# Fitting a helical minibinder to an MD-2-related lipid-recognition protein

The site posed a mixed chemical problem: nonpolar side chains that needed covering lay beside lysines and arginines that needed water or polar partners. The target was an MD-2-related lipid-recognition domain-containing protein from Muscinae flies, and the binder had 83 residues in five helices. All structures and binding effects were predicted by computer, and none was measured.

Target sequence: MFVNASWTDNRPDFIVNMTFSDQGSIYSETTVVREIAFPIAKFLITQKELGAKPLTLYNISARLCDISAVFNKVPLIKQAYLAATKQSNLSFDCPLKPGFYTMRNLKISSRNPVWGIMNRPKVSYTIMGGMYEEVIGKSNITLTTYAFTMKVIKKTCRD

Starting binder: SSLLKKEFKEAIRVAFLIKGSVSDVGVAVDELLEKDPELGREVAEIKRMALQNLTLEEITEIMVEVARDIGSEDILRELEEMQ

Here is the predicted structure of the unmutated complex.
Amino acid sequence: MFVNASWTDNRPDFIVNMTFSDQGSIYSETTVVREIAFPIAKFLITQKELGAKPLTLYNISARLCDISAVFNKVPLIKQAYLAATKQSNLSFDCPLKPGFYTMRNLKISSRNPVWGIMNRPKVSYTIMGGMYEEVIGKSNITLTTYAFTMKVIKKTCRD
Amino acid sequence: SSLLKKEFKEAIRVAFLIKGSVSDVGVAVDELLEKDPELGREVAEIKRMALQNLTLEEITEIMVEVARDIGSEDILRELEEMQ
């Protein structure tokens, strides 16, 4: 379940709309108005537990054209990423061409065995990230950011 | 690495014996932390390192191997349904 979800874009050149379902899936639309020569994707997952210091599980920064290899090494999201890319027209290329891109039904499945390792009543996971444009000799331009928290409410186990 | 896989295999064995389910491994480690804090902290650290360093395929394979070793048909069925 997603809580405290927020996102930004960079209008008029980079327009993002996101929808977060009660079922824990994400739908996104991205309008890229101009070519992005050097797109950088960032992804951070932090574990938060009451009474403990926050723990960074994954902190990834890569060119968009390299990101698929990186996500294949993150067991929590690999299955969700592969499923979402089959329902998406987004190609992970450098440069990122102008166009209208969608990604449907991005979610972390309860059937992922890694979720059984991470799913604890007193823990939440904050997922933050974005896409940036690297500009030679200048600060990166922020194209989009996102932040949301995954929280699992476990009521009754069948034993 | 090979050492981490070996340690993770033993950690999963402990978790499966406590809870008997793939979906409850994290909860099983929490129970271990309560009952035997020194062992529980060791198991929890191995769990964290496995999340950060093993692939989905490696984690799944280790879980299947452990489920076979302990003879749990319920856990094997759960893992088959996840694939």

Each step was made on the baseline, the best design up to that point.

## Step 1: V25→Y, K47→I, I59→F

Binder V25 and K47 packed on target I117, and I59 on target P75 and V114. V25 also made a backbone hydrogen bond to target G116, while K47 lay near the like-charged target R120. Predicted binding after these substitutions was reduced. Y25 lost the hydrogen bond and F59 lost P75, which may have outweighed relief of the charge repulsion.

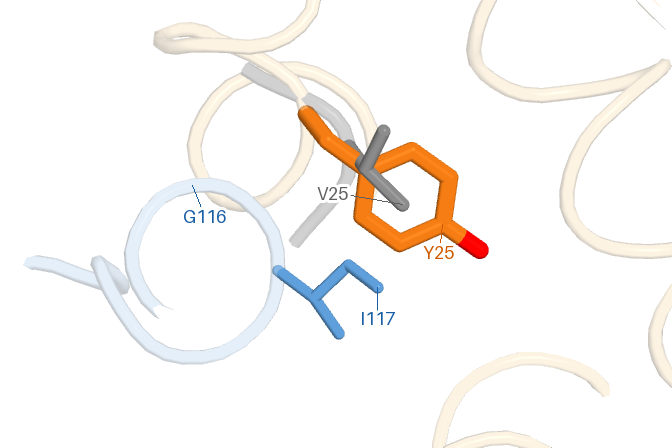
V25→Y beside target G116 and I117, with the old side chain gray, the new one orange and target residues blue. Throughout, dashed lines are the polar contacts of just the one model drawn; the text counts only contacts that most of the models share.

## Step 2: E57→K

Binder E57, in helix 4, formed a salt bridge with target K78. Its replacement was predicted to be strongly detrimental, leaving no reliable bound arrangement. Charge reversal probably turned an attraction into a repulsion.

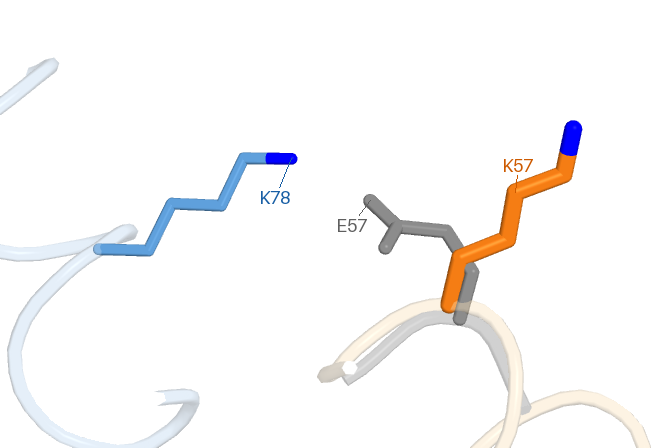
E57→K beside target K78.

## Step 3: G26→N, K47→Y, L56→V

Binder G26 hydrogen-bonded backbone to backbone with target G116. K47 touched target I117, and L56 rested on target P75 and P113. The modelled complex was likely much looser than the baseline's. Its geometry was too uncertain to read, so no single substitution could be blamed.

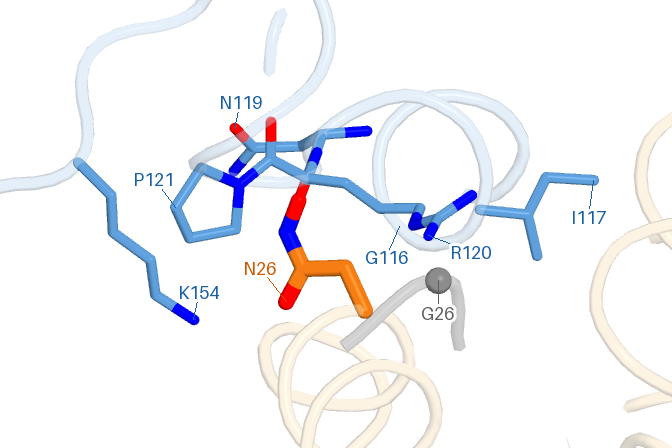
G26→N near target G116, I117 and N119.

## Step 4: S23→T, V27→L, L56→V

Binder S23 and V27 only grazed the target around N119, while L56 covered target P75 and P113. These substitutions made a much poorer predicted binder. T23 gained a backbone hydrogen bond to target N119 and L27 reached target P121, but V56 traded P113 for V114 and binder V25 lost its bond to G116. The contacts did not explain so large a drop.

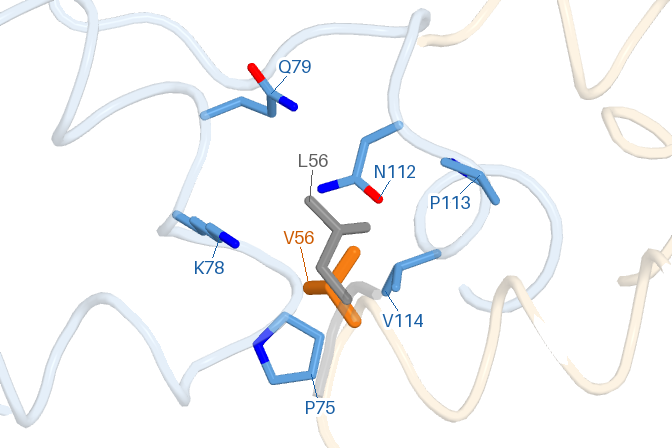
L56→V among target P75, P113 and V114.

## Step 5: Q52→K, E57→I, M82→K

Binder Q52 hydrogen-bonded to the backbone of target T56 and L57, E57 paired with target K78, and M82 lay against target R111 and P113. The combination hurt computed binding badly, and the binder could not be placed with confidence. Removing an acid and adding two lysines plausibly clashed with this basic surface.

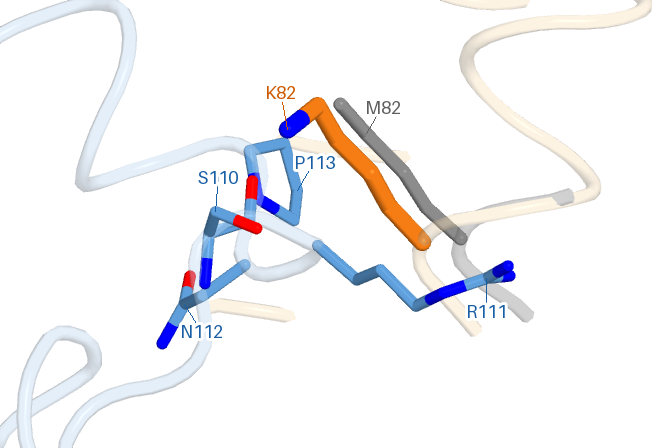
M82→K near target R111 and P113, with the variant laid onto the earlier design's pose.

## Step 6: L56→M

Binder L56 sat in helix 4 against target P75 and P113. Predicted binding after this substitution fell sharply, and no dependable pose emerged. Methionine is also nonpolar, so leucine's branched shape probably mattered.

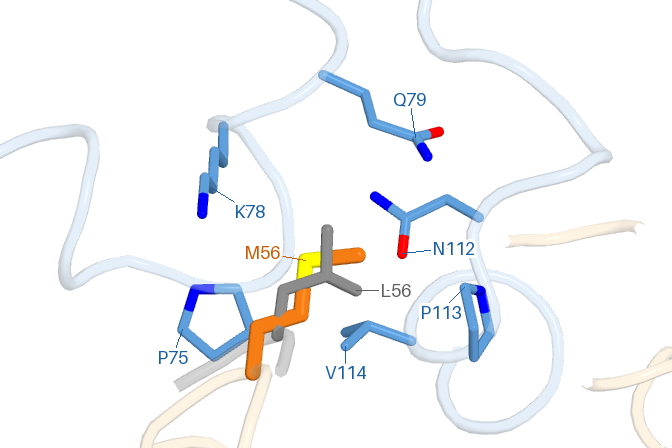
L56→M near target P75, Q79 and P113.

## Step 7: V29→T

Binder V29, in helix 2, had no lasting target contact. Threonine was predicted to be beneficial and was carried into the baseline. T29 packed on target R120, binder S23 and V27 gained backbone hydrogen bonds to target N119, and V27 reached target P121. Binder K47 no longer crowded R120, although V25 lost its bond to G116 and I59 left V114. A hydroxyl in place of a methyl may have let the helix settle against this polar loop.

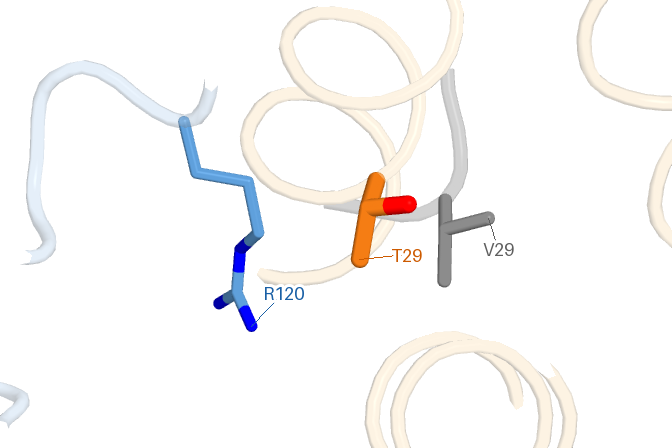
V29→T beside target R120.

## Step 8: L51→F

Binder L51, in helix 3, packed on target V114 and I117 and made a backbone hydrogen bond to target Y58. The variant's complex was expected to be far looser, with no trustworthy placement. The ring was probably too large or rigid for the space.

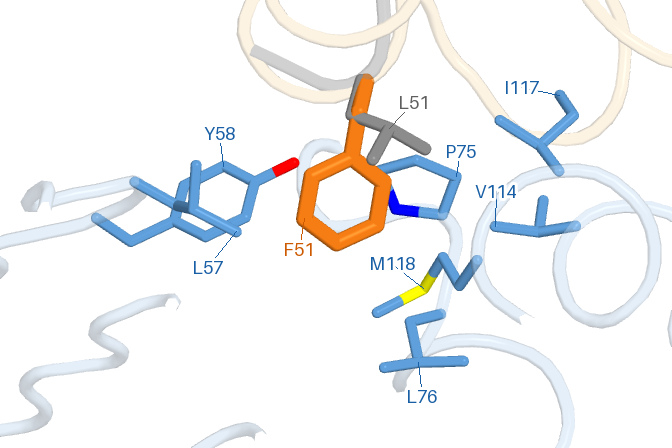
L51→F among target Y58, V114, I117 and M118.

## Step 9: T29→E, Q52→N, T60→H

Binder T29 touched target R120, Q52 bonded to the backbone of target T56 and L57, and T60 brushed target P113. Relative to the baseline, predicted binding was much poorer. E29 gained a salt bridge to R120 and H60 packed on P113, but N52 lost the hydrogen bonds and binder D30 let go of target K122. Asparagine may have been too short to reach the strand.

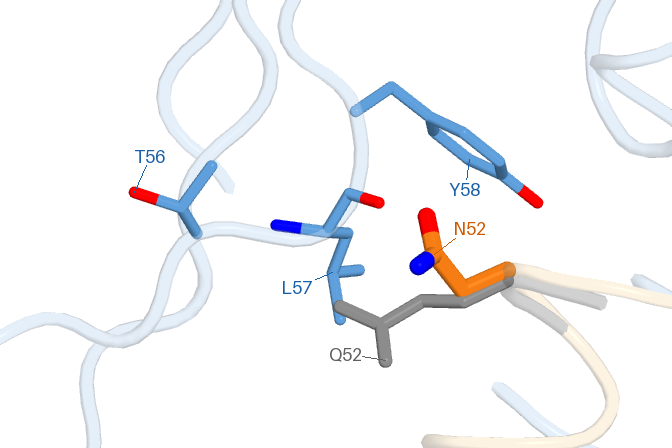
Q52→N beside target T56, L57 and Y58.

## Step 10: F8→K, V25→I, L51→Y

Binder F8, V25 and L51 all converged on target I117. Changing them together severely hurt predicted binding and left the pose unresolved. A second aromatic at 51 fitted the crowding inferred in step 8, though the new charge at 8 could also have contributed.

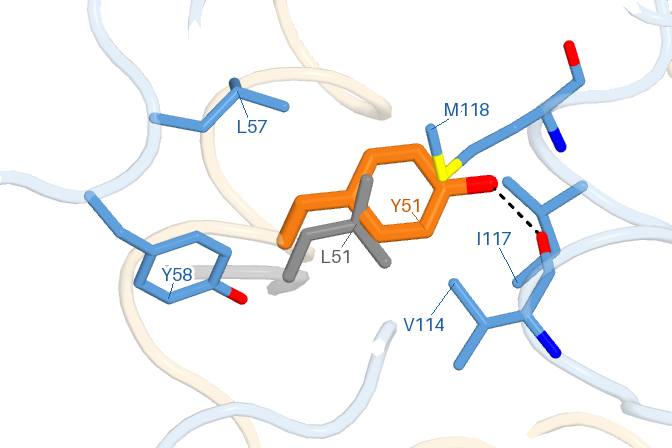
L51→Y near target V114, I117 and M118.

## Step 11: V22→W, D30→N, L56→F

Binder V22 packed on target P113, D30 formed a salt bridge with target R120, and L56 now touched target P75 and Q79. Computed binding after these substitutions was greatly reduced. W22 shifted to target I117, N30 replaced the bridge with a hydrogen bond, and F56 spread onto target K78, P113 and V114. The bulkier residues may have displaced the binder, whose backbone bonds to target N119 disappeared.

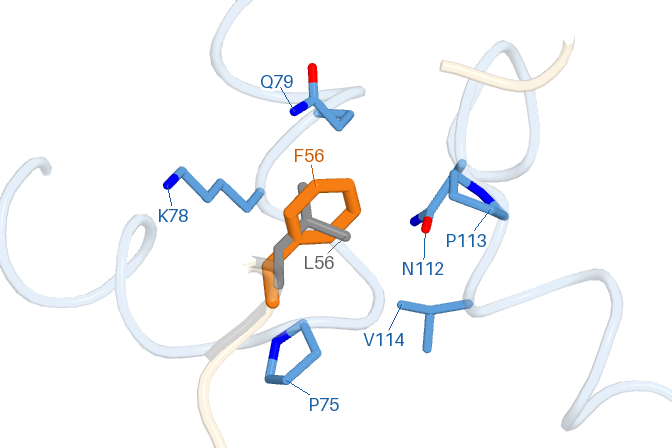
L56→F among target P75, K78, Q79, P113 and V114.

## Step 12: D24→N, A44→D, K47→L

Binder D24 skimmed target G116 and N119, A44 hardly reached target R120, and K47 packed on target I117. The set was predicted to be beneficial, and all three entered the baseline. N24 stayed peripheral, D44 formed a salt bridge with R120, and L47 kept the I117 contact. Binder I59 regained target V114, while T29 left R120. Adding an acid and removing a lysine near the arginine likely helped, though neither was tested alone.

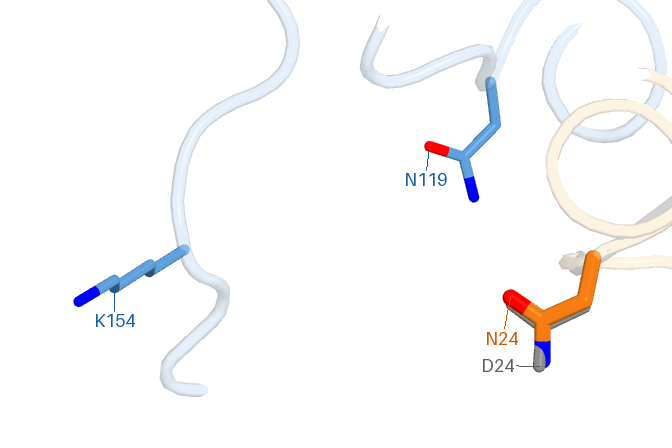
D24→N near target N119 and K154.

## Step 13: R48→E, L79→S, Q83→R

Binder R48 lay across target L55 and L57, L79 grazed target P113, and Q83 had no stable contact. The modelled complex was likely much looser than the baseline's. E48 kept only L55, and neither S79 nor R83 engaged the target. Lost nonpolar packing, perhaps also within the binder, was a possible cause.

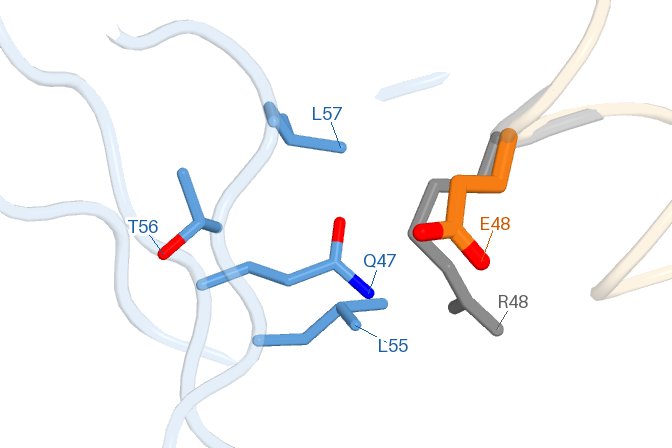
R48→E near target Q47, L55 and L57.

## Step 14: V22→K, D30→E, E81→Y

Binder V22 touched target P113, D30 engaged target R120 and K122, and E81 made a backbone hydrogen bond to target R111. These substitutions gave a poorer predicted binder. K22 lost its contact, and Y81 packed on R111 without the bond. E30 kept the R120 salt bridge but approached the like-charged target E49. Any of these could have contributed.

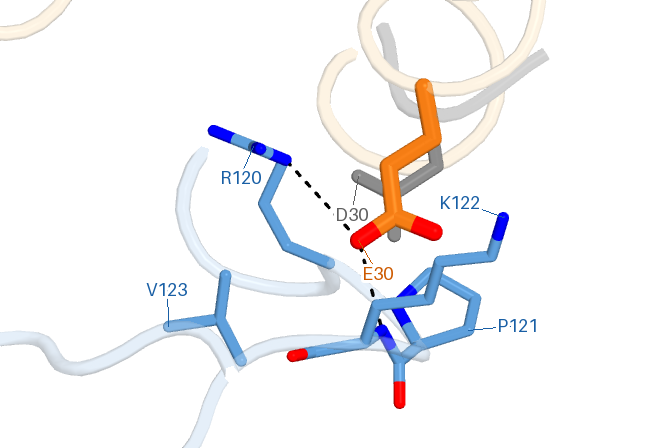
D30→E beside target R120, P121 and K122.

## Step 15: F8→L, D30→A, R48→K

Binder F8 packed on target I117, D30 paired with target R120, and R48 covered target L55 and L57. The combination neither helped nor hurt predicted binding appreciably, and the baseline was kept. L8 lost contact, A30 gave up the salt bridge, and the backbone bonds to target N119 vanished. K48 left L57 but hydrogen-bonded to target Q47. The contacts did not explain this tolerance, although binder D44 remained to pair with R120.

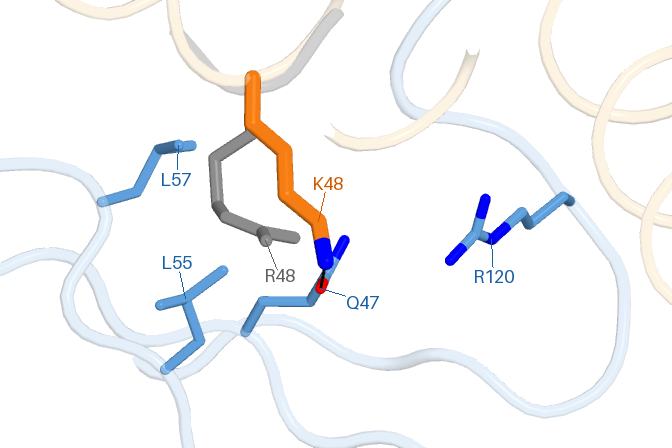
R48→K near target Q47, L55, L57 and R120.

## The resulting design

The best design came from step 12 and carried D24→N, V29→T, A44→D and K47→L. Its modelled interface was confident, and its predicted binding far exceeded that of the start.

Final binder: SSLLKKEFKEAIRVAFLIKGSVSNVGVATDELLEKDPELGREVDEILRMALQNLTLEEITEIMVEVARDIGSEDILRELEEMQ

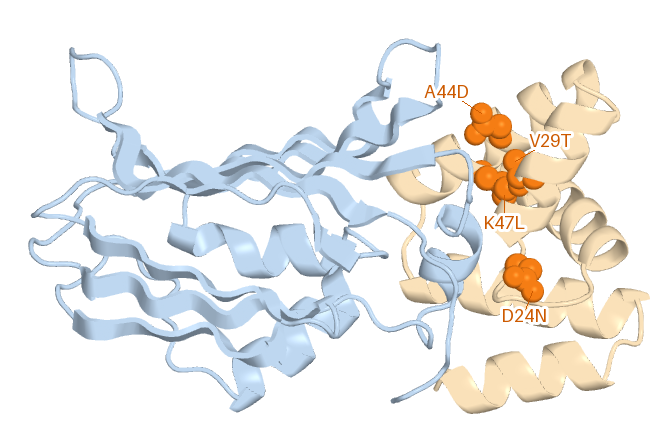
The final complex, with the target pale blue, the binder pale orange and side chains that differ from the start as orange spheres.

## What the predictions favored

The predictions favored mostly aliphatic cover for target P75, P113, V114, I117 and M118, supplied by binder V22, V25, L47, L51, L56, I59, M63 and M82. Shape appeared important, since L51→F and L56→M each caused a large predicted loss alone.

Around that core, they favored acids facing target bases: binder E57 at K78, D44 and D30 at R120, and E34 at K122. D30 appeared dispensable in one combination, and threonine was preferred over valine at binder position 29. Binder Q52 bonded to the target's strand backbone, while S23, G26 and V27 made backbone bonds to target G116 and N119.

The predictions argued against a positive charge facing target K78, aromatics at binder position 51 and replacing binder L56. Less directly, they disfavored shortening binder Q52 or keeping a lysine beside target R120. Extra contacts alone did not ensure better predicted binding.